# Exploring a minibinder's interface with an ester cyclase

Our target was an ester cyclase from Oxalobacteraceae.

Target sequence: MRAIDNVARNKAVVRKLYEECFNQANLALLDELIAPDFVGSKGEQGPREFAATVVSVQTGFPGVQFRIEDLFGEGDRIAVRWTFTAAHGGPFAGVPPSNVQVTQQGNVIYQLRDGQIIRAWLQLDRLGVLQQIGVMPPSFAAPRPVAVAA

Starting binder sequence: MKLTKQEAMYLYYGFKVFLDQRQVPQKLADKVLSKARKALDSGDYAKLFKVVKDFLRENFGIELSEN

Modelled complex:
Amino acid sequence: MRAIDNVARNKAVVRKLYEECFNQANLALLDELIAPDFVGSKGEQGPREFAATVVSVQTGFPGVQFRIEDLFGEGDRIAVRWTFTAAHGGPFAGVPPSNVQVTQQGNVIYQLRDGQIIRAWLQLDRLGVLQQIGVMPPSFAAPRPVAVAA
Amino acid sequence: MKLTKQEAMYLYYGFKVFLDQRQVPQKLADKVLSKARKALDSGDYAKLFKVVKDFLRENFGIELSEN
Repeated sequence: MRAIDNVARNKAVVRKLYEECFNQANLALLDELIAPDFVGSKGEQGPREFAATVVSVQTGFPGVQFRIEDLFGEGDRIAVRWTFTAAHGGPFAGVPPSNVQVTQQGNVIYQLRDGQIIRAWLQLDRLGVLQQIGVMPPSFAAPRPVAVAA
Repeated sequence: MKLTKQEAMYLYYGFKVFLDQRQVPQKLADKVLSKARKALDSGDYAKLFKVVKDFLRENFGIELSEN
């Protein structure tokens, strides 16, 4: 299989991860898409520990739909930028549901081998989510008393 | 040093964000966050600060100071 064909195949694996596994809550697919020797950004090992991350998001944001904004690859790597907008309808990060709408964006580089994901390097705006659900201030600029309430 | 409840909440969640952004191994992060959460929930904000301070010193060489 040529390198270009591998990128197309690997893009399809990553697209299936978001569109079928995450968006349809079909966690059974993780055994096909995630390698047994997978290691995540924070040391998550294998499909089961990968699944725990997905379950956490789905629990906090029932019905969440990830949208792929960018998807490209080179060699055995696929980069994805995703977004979602969802209501904070369940417990998340130790915060009870607030029912506010939350928007999040993430960037991930996946490394694949034989059509399975073996590594992931995730960066996302964790602070922004916590600000939106009310456990962090929406701004760190101190309010200045420049106007008196009339 | 006396923290308000709101300041203690910000310290806890700020620390959680820091651990996530620095890619601290999940098992290590969960362990220290459990200690910090217990201190937050019990209102022991001096202990919360100490848990955060000790972790940052031991693992990152960062010295927090009391204001």

Every structure and binding outcome here was predicted, not measured.

## The binder's first two helices and their connecting loop

We began with V17D and Q23S, and the prediction was a looser binder than the starting design, our first incumbent. These mutations put a charge on helix 1 and shortened a loop side chain. Neither design could be placed reliably on the target, so contacts offered no explanation.

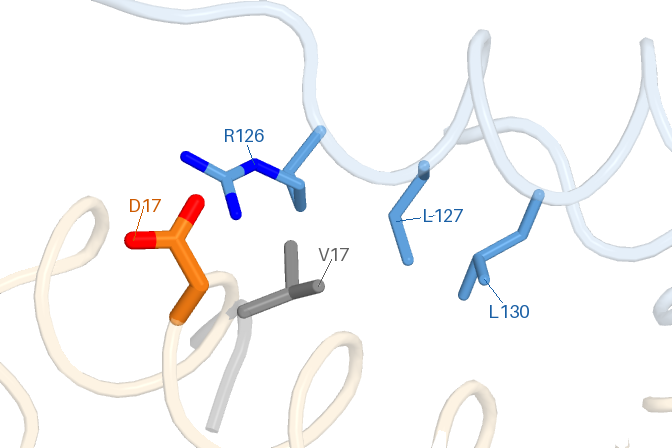
V17D is shown near target Arg126, Leu127 and Leu130, with the old side chain gray, the new one orange and target residues blue. Only one of the repeated predictions is pictured each time, with dashes for its possible hydrogen bonds; the discussion ignores those that don't recur across predictions.

With Y10I, V17T and Q26Y, predicted affinity roughly held. We did get a defined interface: binder Ile10 touched target Pro137, and Thr17 met target Leu127. On helix 2, Tyr26 lay against target Gly43, Glu44 and Glu49, hydrogen bonding to Glu49 and, backbone to backbone, to Lys42. Without a gain, though, the incumbent stayed.

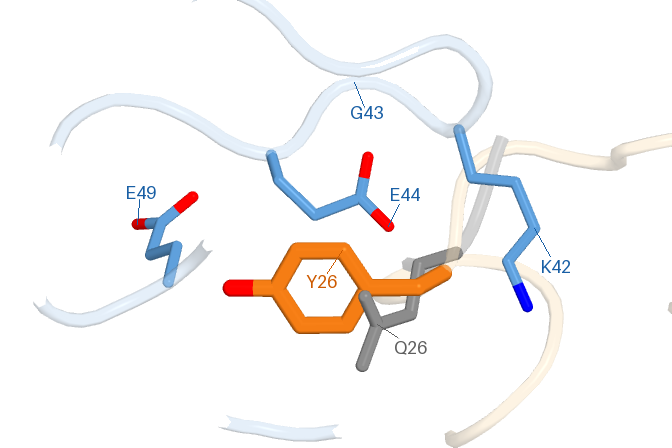
Q26Y is shown beside target Lys42, Gly43, Glu44 and Glu49.

For the variant with G14W, V17M and R37S, modelled engagement of the target waned. Helix 1 gained bulk and helix 2 lost a positive charge, but with no trustworthy bound structure, the cause remained open.

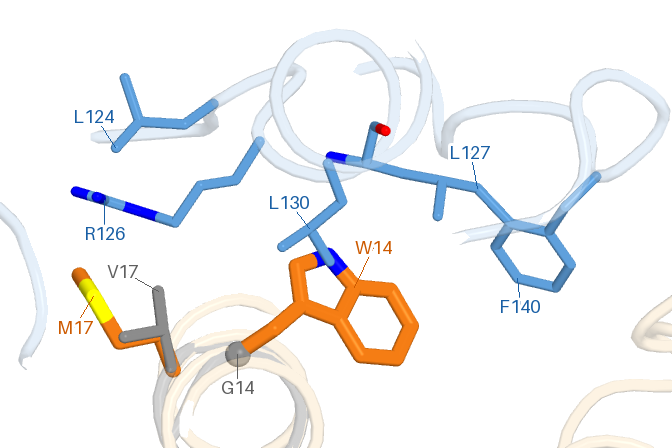
V17M and G14W appear near target Leu124, Leu127 and Leu130, with the old binder laid onto the new pose.

Carrying Y10P, K16M and Q23N, the binder was predicted to bind worse than the incumbent. Again, its placement was uncertain. Proline lacks the backbone hydrogen a helix relies on, so it may have disturbed helix 1.

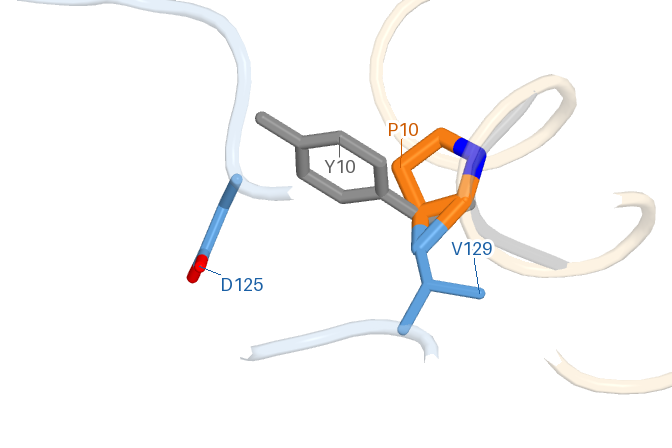
Y10P appears near target Asp125 and Val129, with the old binder laid onto the new pose.

Next came D20E, Q23M and R37I, a variant computed as likely looser than the incumbent. It lengthened an acid on helix 1 and made two polar positions hydrophobic, but gave us no dependable contacts to interpret.

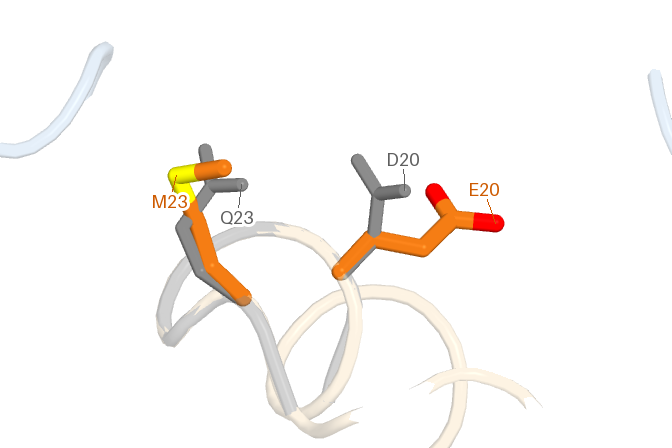
Q23M and D20E appear with the old binder laid onto the new pose and no target residue close enough to draw.

As a result of K16M, K35E and N67Q, predicted affinity increased greatly. The binder now sat in a defined position, with Met16 on helix 1 against target Ala93. Its Glu35, on helix 2, and Gln67, at the chain's end, made no lasting target contact. Uncharged methionine plausibly suited that alanine better than lysine had, but K16M was never tested alone and had also appeared in the unfavorable proline variant. All three mutations went forward in the new incumbent.

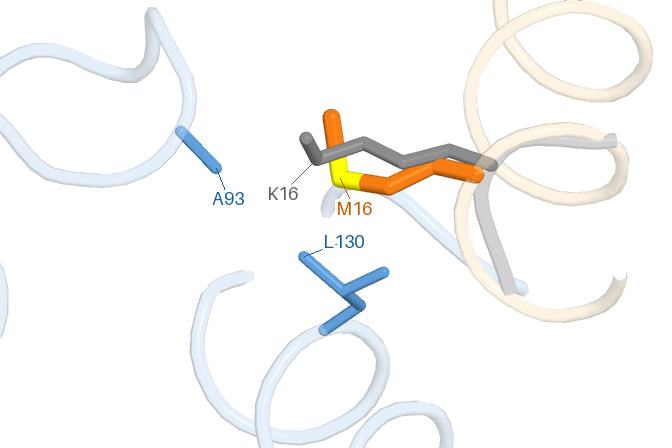
K16M is shown beside target Ala93 and Leu130.

With Q23N and R37K, predicted engagement weakened. The binder's loop residue Gln23 had hydrogen bonded to target Ser41 and the backbone of Leu122, whereas asparagine merely touched Ser41. Binder Arg37 had hydrogen bonded to the backbone of target Gly94, and lysine kept the contact without the bond. Binder Tyr13 also lost its packing against target Ala93. These looked like conservative swaps, but the shorter side chains probably lacked the necessary reach.

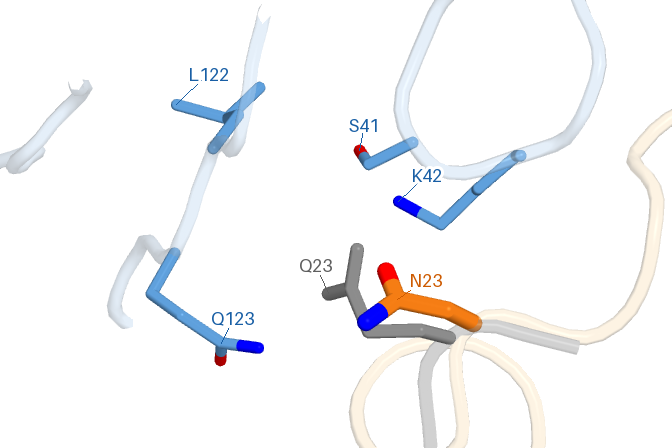
Q23N is shown with target Ser41, Lys42, Leu122 and Gln123.

## Helix 1 and the target's hydrophobic patch

Carrying M9Q and Y10K, the binder was expected to bind far worse than the incumbent. Binder Met9 had rested on target Val135, and glutamine gave up that contact. Binder Tyr10 had covered target Val135, Met136 and Pro137, while lysine reached only Met136. Elsewhere, binder Met16 picked up target Arg126, and Tyr13 stopped packing against target Ala93. The likely cost was bringing polar and charged groups to a nonpolar surface.

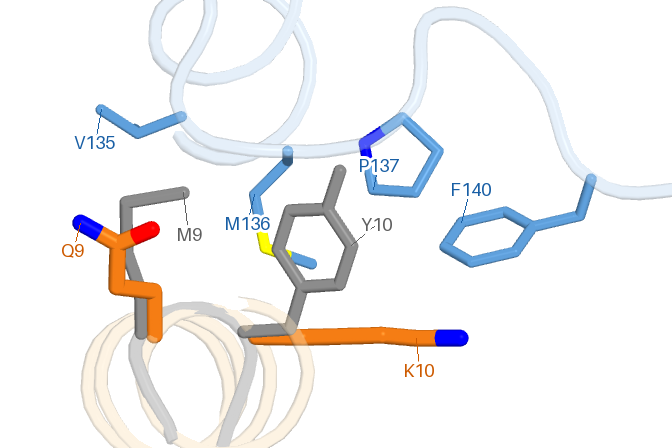
Y10K and M9Q are shown near target Val135, Met136, Pro137 and Phe140.

The variant with Y13F and K47E was predicted to be about on par with the incumbent, which we kept. Removing the hydroxyl from binder Tyr13 cost its hydrogen bond and packing with target Ala93, but the ring still met target Val95, Leu130, Val135 and Met136. Position 47, on helix 3, had no stable target contact either way. This suggested that the ring mattered more than its hydroxyl.

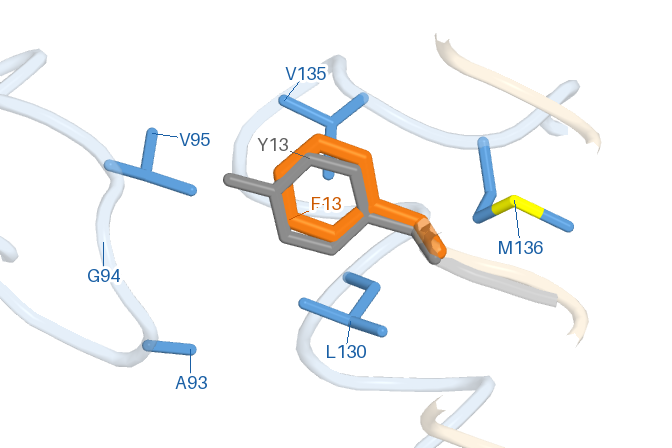
Y13F is shown among target Ala93, Val95, Leu130, Val135 and Met136.

As a result of Y13R, V17A and R37F, computed affinity fell sharply, and the binder no longer had a reliable placement. Charge replaced the ring at position 13, alanine trimmed the valine that had touched target Arg126 and Leu127, and phenylalanine could not supply arginine's hydrogen bond to target Gly94. Any of these could have contributed.

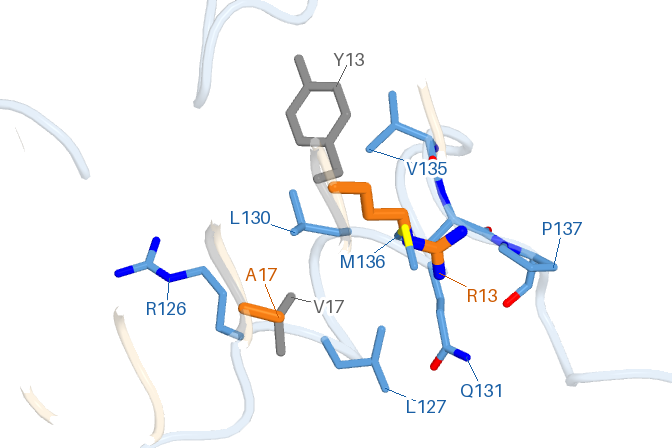
Y13R and V17A appear near target Arg126, Leu127, Leu130 and Met136, with the variant laid onto the earlier design's pose.

For the Y13W and R37E variant, modelled engagement dropped steeply. Tryptophan touched the same target residues as tyrosine, without the Ala93 hydrogen bond, while binder Met9 and Tyr10 both lost target Val135. Glutamate at position 37 let go of target Gly94. Perhaps the larger ring displaced its neighbors, although we could not separate that from the charge reversal.

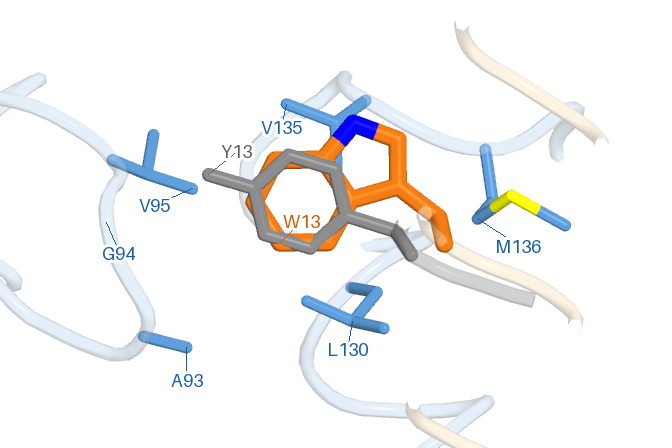
Y13W is shown among target Ala93, Gly94, Val95, Leu130, Val135 and Met136.

Carrying Y13S and D20Q, the binder was predicted to bind far worse than the incumbent, and its position became uncertain. Serine was presumably too small and polar to replace the ring. Binder Asp20 had formed salt bridges with target Lys42 and Arg126, which neutral glutamine could not reproduce.

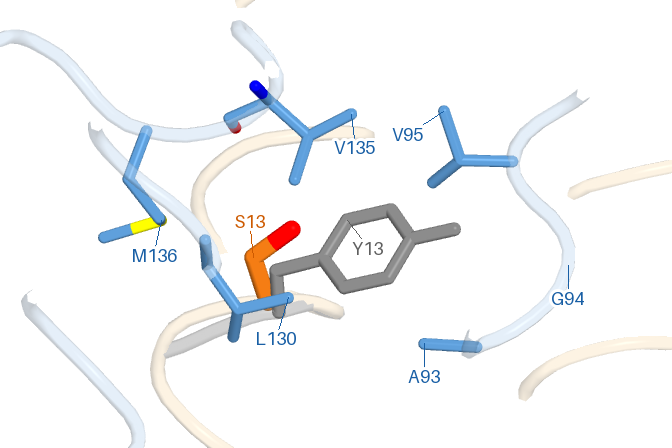
Y13S appears near target Ala93, Val95, Leu130 and Met136, with the variant laid onto the earlier design's pose.

## Around target Lys42 and back along helix 1

Then came Q21W and Q26F, and the prediction was a tighter binder than the incumbent. Binder Gln21 had only grazed target Gln123, whereas Trp21 made a backbone hydrogen bond to it. Binder Phe26 preserved glutamine's packing and backbone pairing with target Lys42, and spread across Gly43, Glu44 and Glu49 as well. A broad ring plausibly covered this stretch better, though tyrosine had made similar contacts earlier in a variant with no net gain. Neither mutation could claim the credit alone, and both entered the new incumbent.

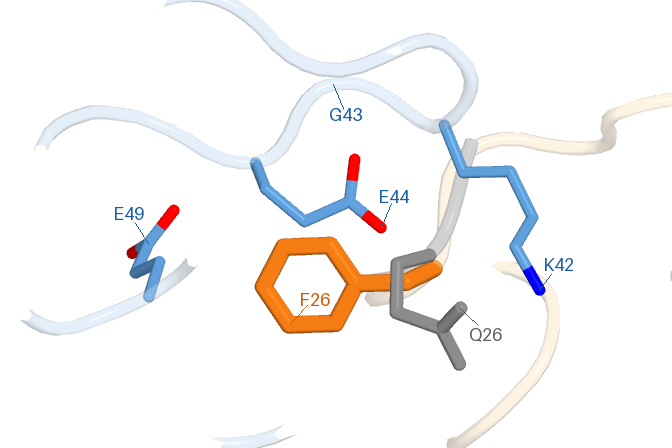
Q26F is shown beside target Lys42, Gly43, Glu44 and Glu49.

As a result of V17I, D20P and R37I, predicted affinity decreased greatly, leaving no dependable bound structure. Isoleucine added bulk where binder Val17 had met target Arg126 and Leu127. The other mutations removed the acid bridging target Lys42 and Arg126, and the arginine bonded to target Gly94. Those losses seemed likely causes, and proline may also have distorted helix 1.

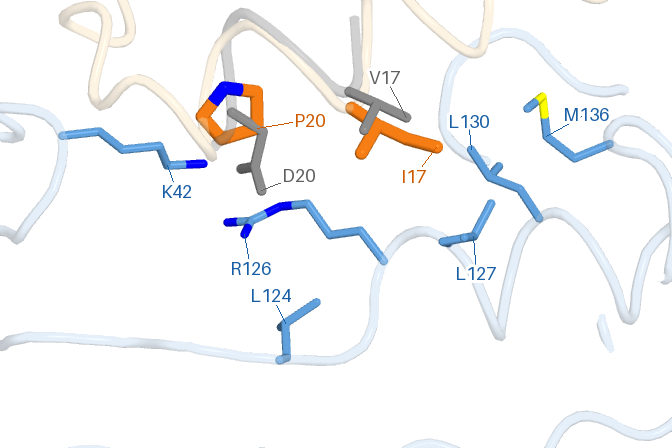
V17I and D20P are shown near target Lys42, Leu124, Arg126 and Leu127.

With Y10F, D20K and V24T, computed engagement waned dramatically, and the binder could not be placed with confidence. Position 10 kept its ring, and the binder's loop residue Val24 had only brushed target Lys42. Our main suspect was therefore D20K, which would set a positive charge against target Lys42 and Arg126, although this variant did not isolate it.

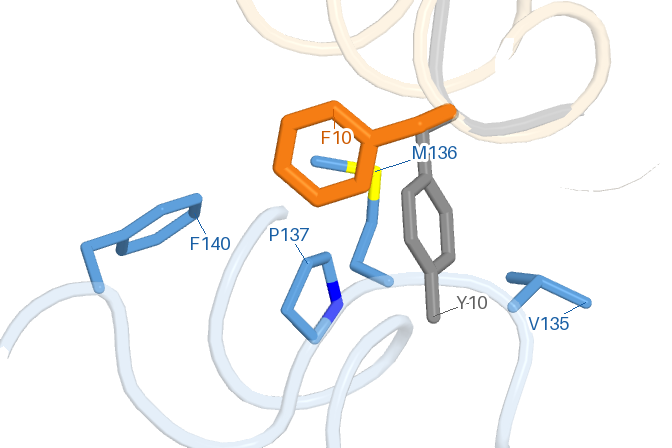
Y10F appears near target Val135, Met136, Pro137 and Phe140, with the variant laid onto the earlier design's pose.

Carrying M9Q and Y13F, the binder was expected to bind much like the incumbent, and neither mutation was kept. Position 9 again lost target Val135, while Phe13 lost target Ala93 but held the rest of its hydrophobic contacts. This tolerance pointed to Y10K as the likelier problem in the earlier pairing with M9Q, although the incumbent had since changed.

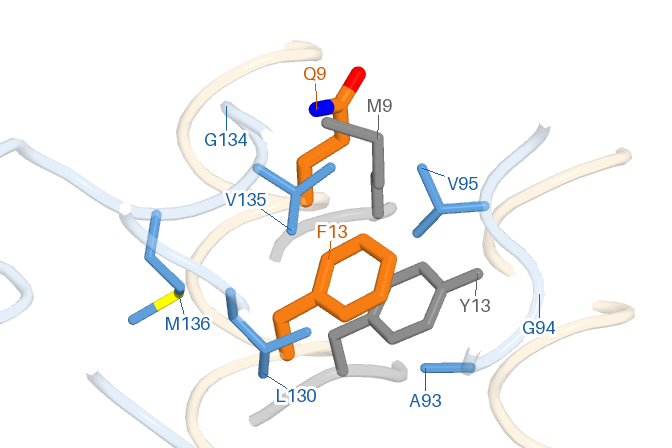
Y13F and M9Q are shown near target Ala93, Val95, Leu130, Val135 and Met136.

## The whole interface

The best design carried K16M, Q21W, Q26F, K35E and N67Q. It had a confidently modelled interface and was predicted to bind far better than the start.

Final binder sequence: MKLTKQEAMYLYYGFMVFLDWRQVPFKLADKVLSEARKALDSGDYAKLFKVVKDFLRENFGIELSEQ

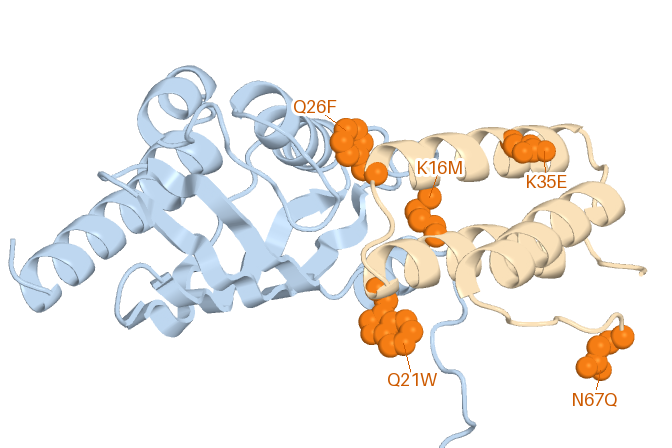
The whole final complex is shown with the target pale blue, the binder pale orange and side chains that differ from the start as orange spheres.

So what did this target want? The predictions favored a hydrophobic face on binder helix 1: Tyr10 over target Val135 through Pro137, tyrosine or phenylalanine at 13 against target Val95, Leu130, Val135 and Met136, Met16 on target Ala93, and Val17 beside target Arg126 and Leu127. Position 9 seemed more forgiving.

Around that face, they favored binder Asp20 between target Lys42 and Arg126, with Gln23 and Arg37 long enough to hydrogen bond to the target's backbone. They also favored Trp21 and Phe26 together, with binder Lys27 forming a salt bridge to target Glu49.

Because mutations always came in groups, the warnings remained inferences. The predictions argued against proline in helix 1, positive charge at 10 or 13, a much smaller or larger residue at 13, losing the acid at 20, and giving up the hydrogen bonds at 23 and 37.